Mutating a helical minibinder against a Rheinheimera DUF3019 protein

The target was a DUF3019 domain-containing protein from Rheinheimera, possibly just one domain of it. Its site spanned several strands and their neighboring loops, and the binder was a 75-residue miniprotein with two helices. All structures and binding outcomes here were computed predictions, not experimental measurements.

Target sequence: MMVRPGILMFTVPTLLFPLAVRAQTQLQLQLVPHICVVTEREPECNTEVKLLITGGEPQEVCVLDHDNRPDCRQHQPPAQTEINLQIHTKTNLAVQVTSRQGQPLAKTQLQLVQFQGALKRHKRGYLWNML

Starting binder: HLSREEKRRMIRILKRMIRRAFNFLEELAEAYEEAKEEGASEEVEEMYYEIREMTLKFIQKLIKAIEELEVELQQ

Predicted complex (target, then binder):
């Protein structure tokens, strides 16, 4: 049986190194809160959220406000950029951050959660827990 | 100014309060359904929806507080 060459055991995962560096250069977006609870009687989310922008390169970052006017800040990582947004929406809302020239940089989403009314299964749920 | 452990504990407490608030809404909805079977008035209906709305607004504030604490823990 031929001797296995030990050269194959030294294949360095060098390719993983560049991917980790590139991941650190991307903008990260958070909404606080990222969830808004609505109902059939009050189906519109009317709230203030904070958009937090971290990571990426030093650059100007912009987001459209509720009047479709750009709200722009100079983003200087590792410092966090904070932009307060007034939200008026009946559906999930994409929040996109662009450069000053309008190039897409990152996006996130405000999630609307509809509270449904009566939970007709309460008594059934009670019996299930007894089993 | 809270320590990291105090922030984690507060998040657990706030999450528990949300679950209890949703359980209250479930119980409220069931009580209202029983009242409707007994011929509940429009005033009872209006009171049900006002209490429900106040509780949901309270839940929304709890969500905001939790997410603010989570951001602080990332820093």
């Amino acid at each position: 049986m031929m001797v296995r060459p030990g050269i194959l055991m030294f294949t360095v995962p060098t390719l993983l190194f560049p991917l980790a560096v590139r991941a650190q250069t991307q903008l990260q977006l958070q909404l606080v809160p990222h969830i808004c609870v609505v109902t059939e009687r009050e189906p519109e989310c009317n709230t203030e959220v904070k958009l937090l922008i971290t990571g990426g390169e030093p650059q100007e970052v912009c987001v459209l406000d509720h009047d479709n006017r750009p709200d722009c800040r100079q983003h200087q990582p590792p410092a966090q950029t904070e932009i307060n947004l007034q939200i008026h929406t009946k559906t999930n809302l994409a929040v996109q951050v662009t450069s000053r020239q309008g190039q897409p940089l990152a996006k996130t989403q405000l999630q609307l959660v509809q509270f449904q009314g009566a939970l007709k299964r309460h008594k059934r749920g009670y019996l299930w827990n007894m089993l | 100014h809270l320590s990291r452990e105090e922030k984690r504990r507060m998040i657990r407490i706030l999450k528990r309060m949300i679950r209890r608030a949703f359980n209250f809404l479930e119980e409220l909805a069931e009580a209202y359904e029983e009242a409707k079977e007994e011929g509940a008035s429009e005033e009872v209906e209006e009171m049900y929806y006002e209490i429900r709305e106040m509780t949901l607004k309270f839940i929304q504030k709890l969500i905001k507080a939790i997410e603010e604490l989570e951001v602080e823990l990332q820093q």

Each trial mutated the best binder so far, called the reference, which at first was the starting design.

1. R52I+E67V changed two residues on the binder's second helix. Arg52 had rested on target Phe115, while Glu67 lay against target Pro33 and His34 and hydrogen-bonded to the histidine, including its backbone. The pair was strongly disfavored by the calculation, and no reliable bound structure emerged. Valine's side chain cannot make those hydrogen bonds, a plausible cause, though R52I may have contributed.

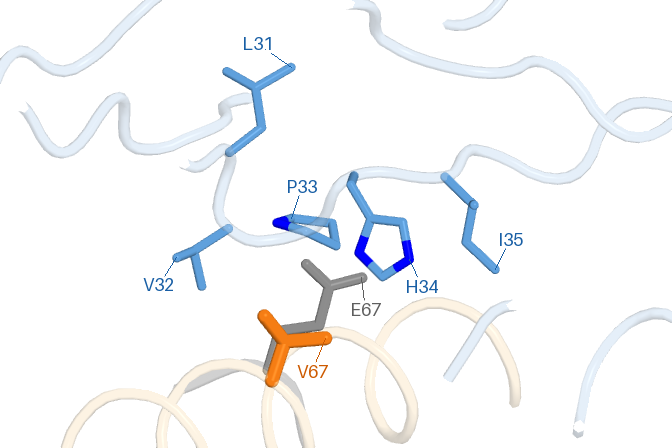
E67V near target Pro33 and His34, with the old side chain gray, the new one orange and target residues blue. Here and below, any dashes link polar atoms that lie close in one sampled model; a bond that most other predictions lack is treated as absent in the text.

2. In E34Y+Y49E+E67H, binder Glu34 had no lasting contact, Tyr49 touched target Arg41, and Glu67 held target His34. This variant was predicted to bind worse. Tyr34 stayed free, Glu49 formed a salt bridge with Arg41, and His67 kept the hydrogen bonds while also reaching target Ile35. Binder Arg52 left target Phe115, but other contacts appeared, so the contacts did not clearly explain the loss.

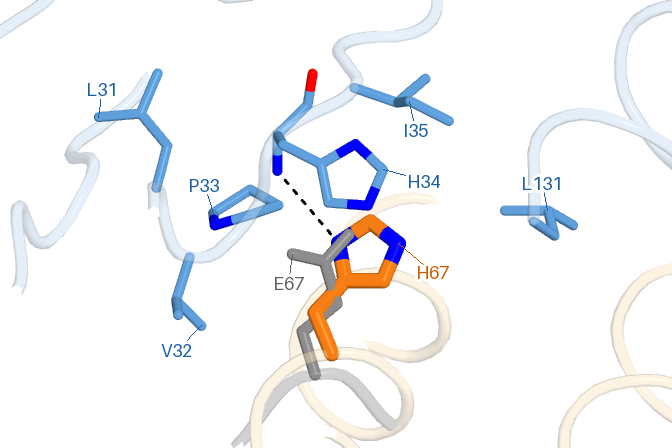
E67H beside target Pro33, His34 and Ile35.

3. E33F+K64M+V71A replaced residues touching target Ala118, Pro33 and Leu52, respectively. The result was a predicted loss. Binder Phe33 extended to target Leu119 and Arg121, and Met64 stayed on Pro33, but Ala71 only grazed Leu52 and binder Gln74 lost its hydrogen bond to target Gln30. Shrinking the valine may have loosened that end of the interface.

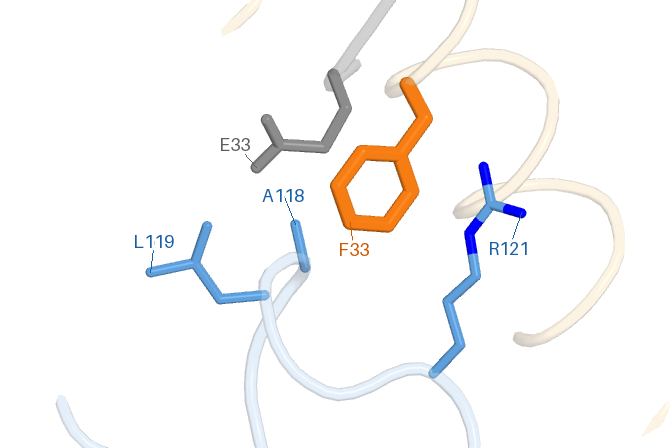
E33F with target Ala118, Leu119 and Arg121.

4. E30D+E53N altered binder Glu30, which brushed target His122, and Glu53, which sat close to the likewise negative target Glu42. Predicted binding was about unchanged. Asp30 remained peripheral, and Asn53 hydrogen-bonded to Glu42. Removing a like-charge pair sounds useful, but the repulsion may have been mild if water screened it.

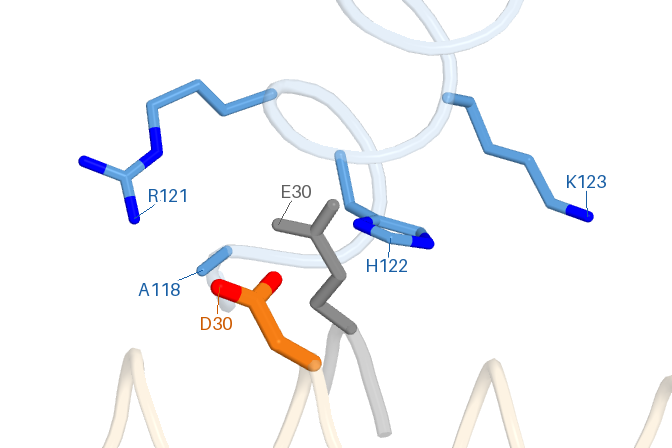
E30D near target Arg121 and His122.

5. Before Q60D+Q75R, binder Gln60 hydrogen-bonded to the backbone of target Ile35 and Val37 and touched Cys36, while Gln75 just reached target Gln80. The mutant was expected to be a far weaker binder and could not be placed with confidence. Glutamine's amide both donates and accepts hydrogen bonds, which suits a strand edge. Aspartate is shorter and normally only accepts, making it the likelier culprit.

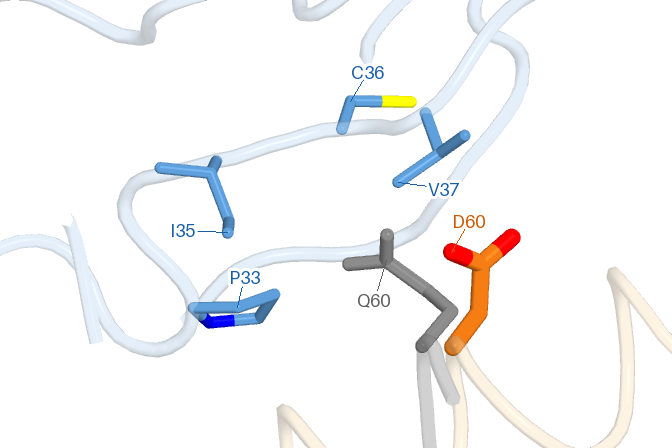
Q60D beside target Ile35, Cys36 and Val37.

6. L25Q+Q60T changed binder Leu25, which leaned on target Phe115, and the strand-binding Gln60. A large predicted loss followed, with no dependable binding arrangement. Threonine, like aspartate, probably lacked the reach for the target backbone, and a polar glutamine against the Phe115 ring could also have hurt.

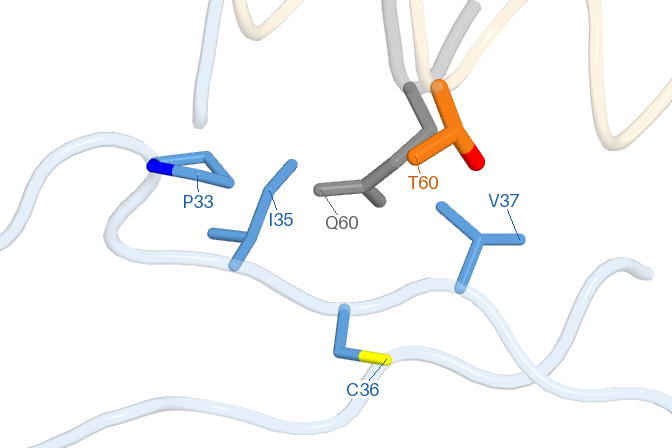
Q60T beside target Ile35, Cys36 and Val37.

7. I63L+E67S addressed binder Ile63, on target Ile35, and Glu67, on target Pro33 and His34. It was disfavored by the calculation. Leu63 kept its contact and Ser67 still hydrogen-bonded to His34, now touching target Val32. The binder shifted, gaining some contacts but taking its Arg52 and Leu56 off target Phe115. Perhaps the short serine could keep its bonds only by drawing the helix out of position.

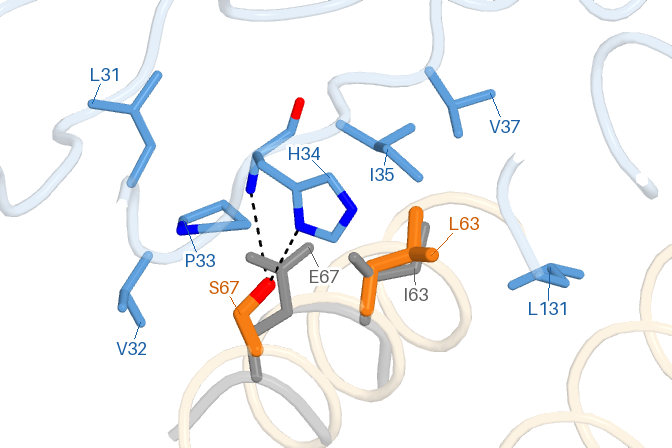
I63L and E67S with target Val32, Pro33, His34 and Ile35.

8. E26G+E30D+R52Q replaced binder Glu26, hydrogen-bonded to target His122, the peripheral Glu30, and Arg52 on target Phe115. The calculation showed no real preference. Gly26 made no lasting contact, Asp30 stayed marginal, and Gln52 still lay on Phe115. Apparently neither the His122 bond nor the charge at binder position 52 was essential.

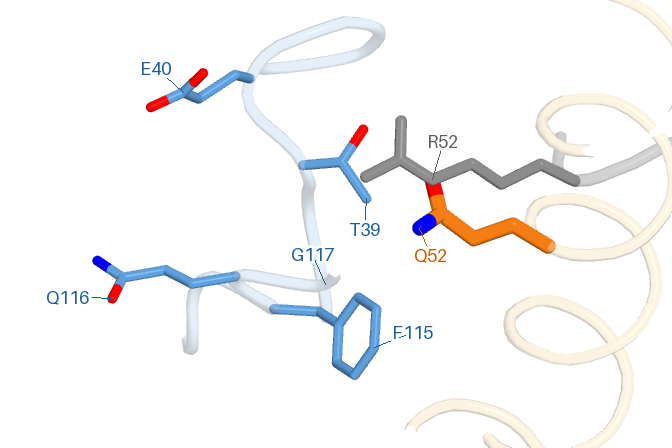
R52Q next to target Phe115.

9. With E53F+K64D+Q74E, the old side chains had faced target Glu42, rested on Pro33 and hydrogen-bonded to Gln30, respectively. The variant was predicted to bind much worse, and its placement was uncertain. A bulky ring beside a carboxylate, or a short acid against proline, could each have been costly, but the causes could not be separated.

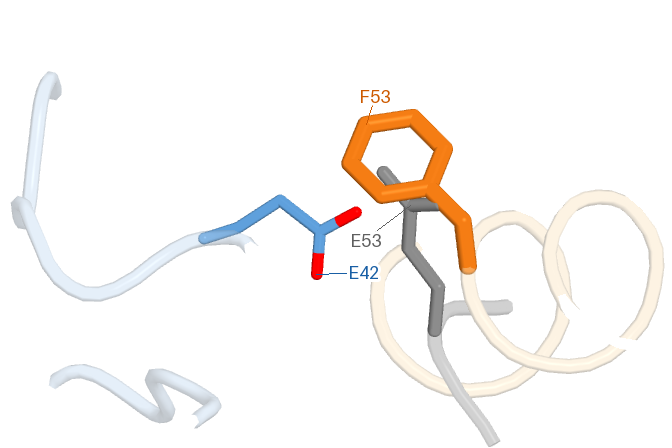
E53F opposite target Glu42.

10. E34Q+E67Y paired the noncontacting binder Glu34 with Glu67, the partner of target His34. It was heavily disfavored by the calculation and gave no trustworthy complex. Suspicion fell on the tyrosine, whose large ring probably could not present a hydrogen-bonding group where the carboxylate had.

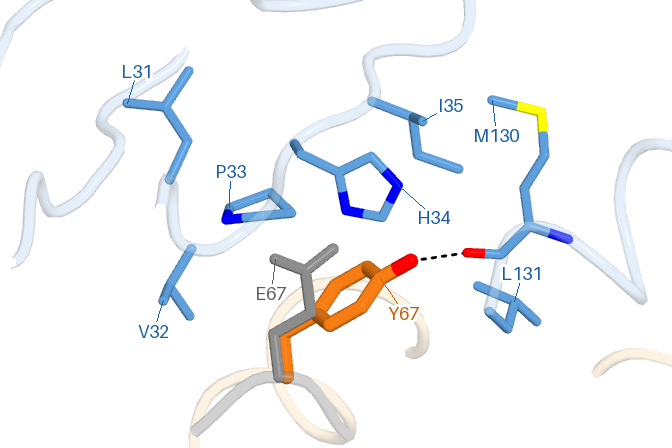
E67Y among target Val32, Pro33, His34 and Ile35.

11. E30L+E67Y+Q75L combined the same mutation opposite target His34 with changes to residues that had skimmed target His122 and Gln80. The predicted loss was large, again without a credible bound model. Two such results with different companions strengthened the case against tyrosine at binder position 67.

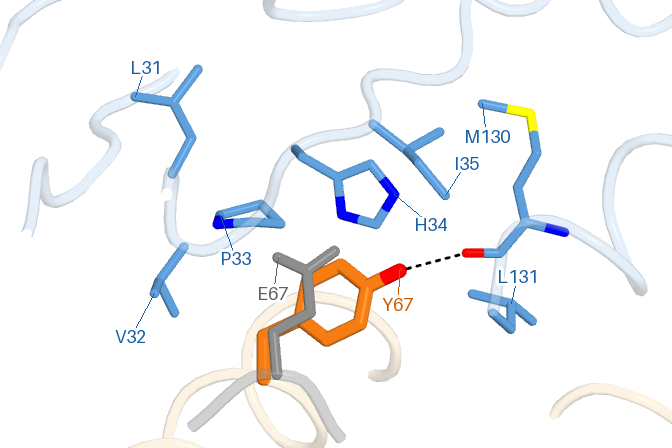
E67Y facing target Pro33 and His34.

12. E30L+E68H replaced glutamates in faint contact with target His122 and Val32. This design was expected to be a weaker binder. Leu30 found no steady partner, His68 settled against Val32, and the binder's first helix gained contacts with target Arg121, Arg124 and Trp128. Those additions did not explain the decline.

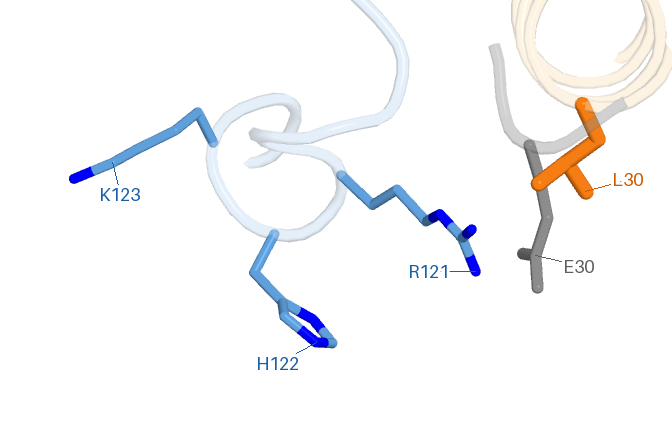
E30L near target Arg121, His122 and Lys123.

13. E30D+R52Q+Q74R changed the marginal binder Glu30, Arg52 on target Phe115, and Gln74, hydrogen-bonded to target Gln30. There was no appreciable predicted gain or loss. Asp30 stayed at the rim, Gln52 kept Phe115, and Arg74 only brushed Gln30. Binder Gln75 picked up a hydrogen bond to target Gln80, possibly compensating.

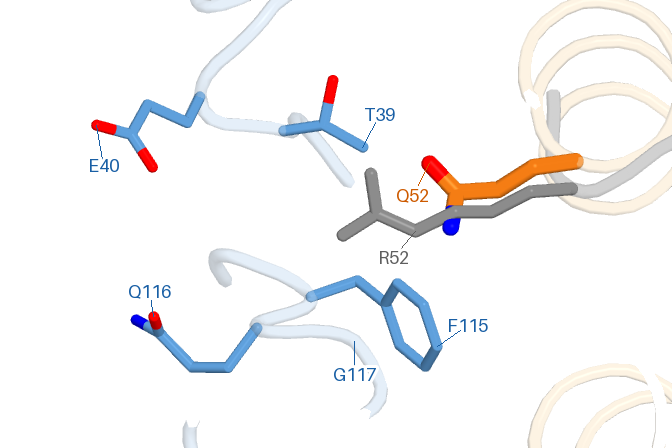
R52Q alongside target Phe115 and Gln116.

14. E67A+V71I altered the binder's contacts with target His34 and Leu52. It was predicted to bind far worse, with no convincing docked structure. Alanine removed the hydrogen-bonding group at binder position 67, as valine had, although the larger isoleucine might also have crowded Leu52.

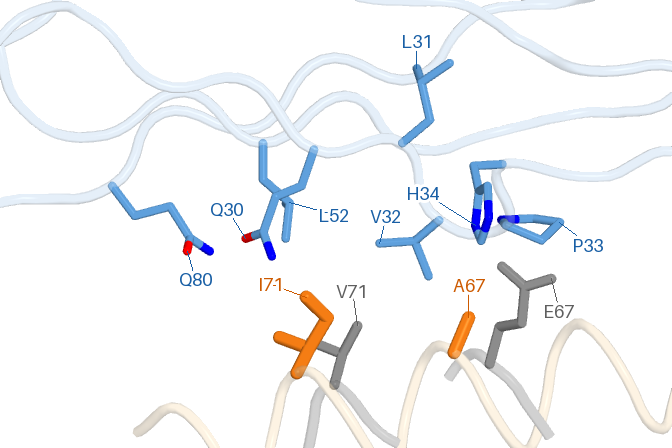
E67A and V71I with target Pro33, His34 and Leu52.

15. E26N+L56K+V71I replaced residues that had engaged target His122, Phe115 and Leu52, in that order. The calculation strongly disfavored it and left the binding mode unresolved. Since even glycine had been tolerated at binder position 26, the likelier causes were a charged lysine at a hydrophobic contact or the extra bulk of Ile71.

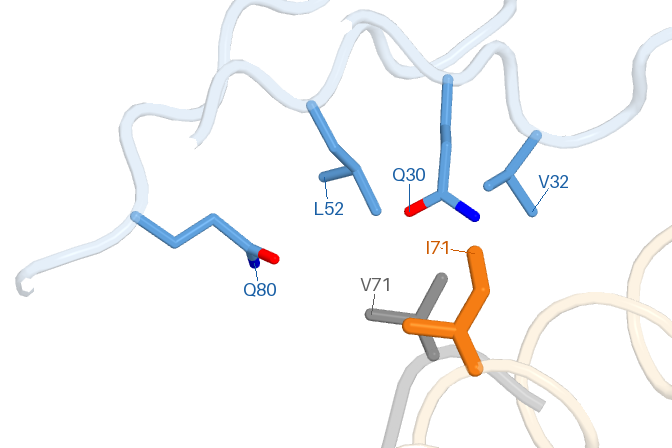
V71I near target Gln30, Val32 and Leu52.

16. N23R+R52Q changed binder Asn23, which had no regular partner, and Arg52 on target Phe115. This was a predicted gain, and both mutations entered the reference. Gln52 stayed on Phe115, Arg23 made no steady contact, and binder Arg19 came to rest on target Trp128. R52Q had appeared in neutral trials, hinting at an indirect role for Arg23, but neither was tested alone. The Trp128 contact had also appeared in losing trials, so it was not a sufficient explanation.

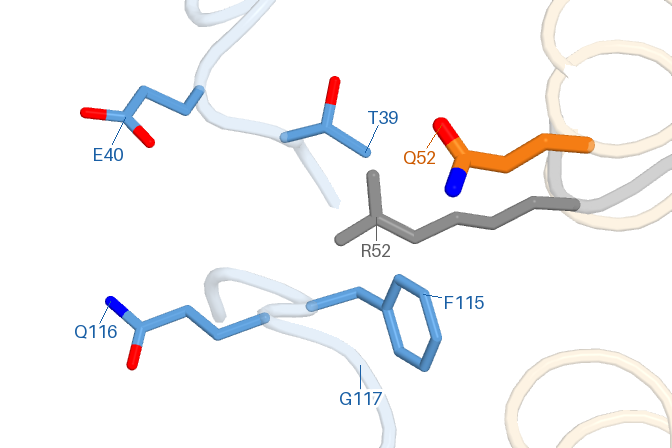
R52Q with target Thr39 and Phe115.

17. E26Q+Y49W acted on binder Glu26, which in the new reference formed a salt bridge with target Arg124, and Tyr49, against target Arg41. Predicted binding stayed about level, so neither was kept. Gln26 hydrogen-bonded to Arg124 and Trp49 lay against Arg41, suggesting that these similar side chains did much the same jobs.

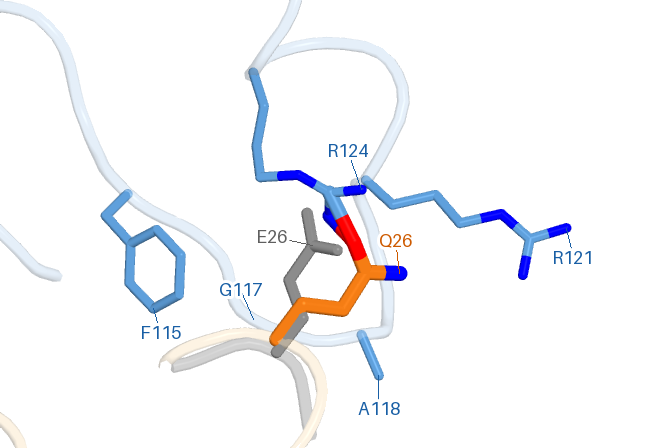
E26Q near target Ala118 and Arg124.

18. In K15R+E34K, binder Lys15 had only grazed target Trp128 and Leu131, and Glu34 had no persistent contact. The variant was expected to be a stronger binder and became the reference. Arg15 lay against Leu131 and hydrogen-bonded to its backbone, while binder Phe22 gained target Val37 and Leu119. Arginine's longer reach and broad hydrogen-bonding tip plausibly helped, though the still unpaired Lys34 may have contributed through charge.

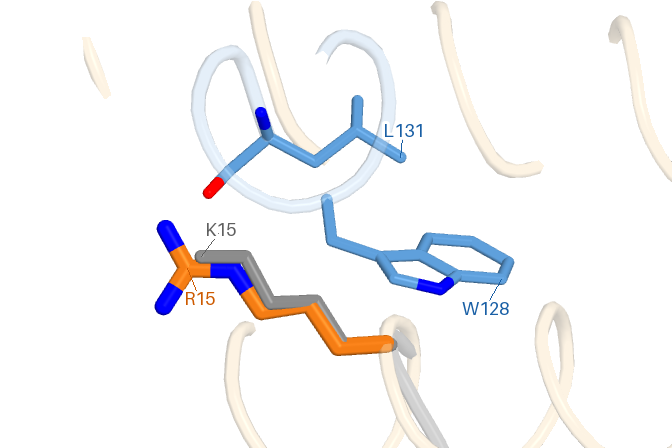
K15R with target Trp128 and Leu131.

19. E50A+M54A+K64T changed binder Glu50 and Met54, neither in steady contact with the target, and Lys64, on target Pro33. The set was favored by the calculation and carried forward. Thr64 kept the proline contact and the alanines made none, leaving the gain unexplained by contacts. Alanine's preference for helices may have played a part.

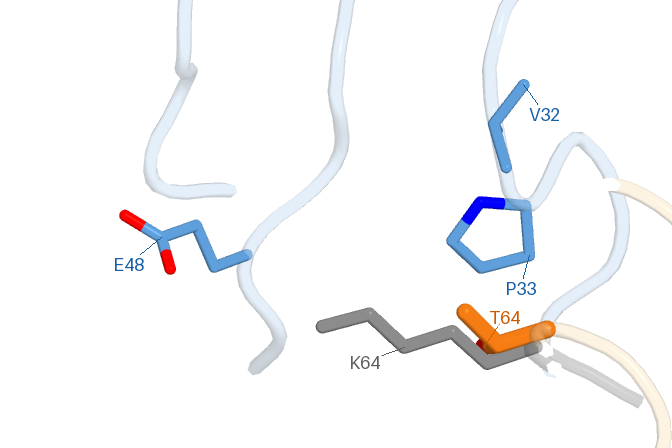
K64T beside target Val32 and Pro33.

The best design overall came from trial 19 and carried K15R+N23R+E34K+E50A+R52Q+M54A+K64T. It was predicted to bind far better than the start, with a confidently modelled interface.

Final binder: HLSREEKRRMIRILRRMIRRAFRFLEELAEAYEKAKEEGASEEVEEMYYAIQEATLKFIQKLITAIEELEVELQQ

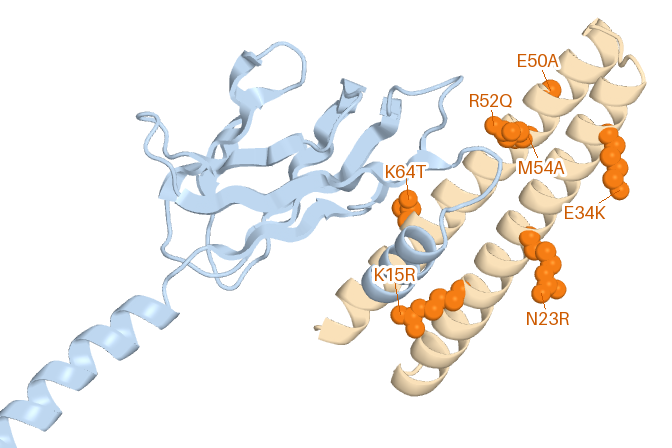
The final complex, with the target pale blue, the binder pale orange and side chains that differ from the start as orange spheres.

For this target, the predictions favored keeping two polar anchors: binder Gln60 on the backbone of target Ile35 and Val37, and binder Glu67 on target His34. Every trial that replaced either was a predicted loss, although all included other mutations. Around them, the favored design placed binder Ile63 on target Ile35, Thr64 on Pro33 and Val71 on Leu52.

The predictions also favored covering target Phe115, here with binder Phe22, Leu25 and the uncharged Gln52. The binder's aromatic Phe22 further reached target Leu119, Leu127 and Trp128, with binder Ile18 and Arg19 also on the tryptophan and Arg15 bonding to the target's Leu131 backbone. Binder positions 26, 49, 53 and 74 tolerated some substitutions.

The changes to avoid, going by these calculations, were shorter side chains at binder position 60, small, nonpolar or bulky ones at 67, polar replacements for Leu25 or Leu56, and resizing Val71. Extra contacts alone did not reliably bring a predicted gain.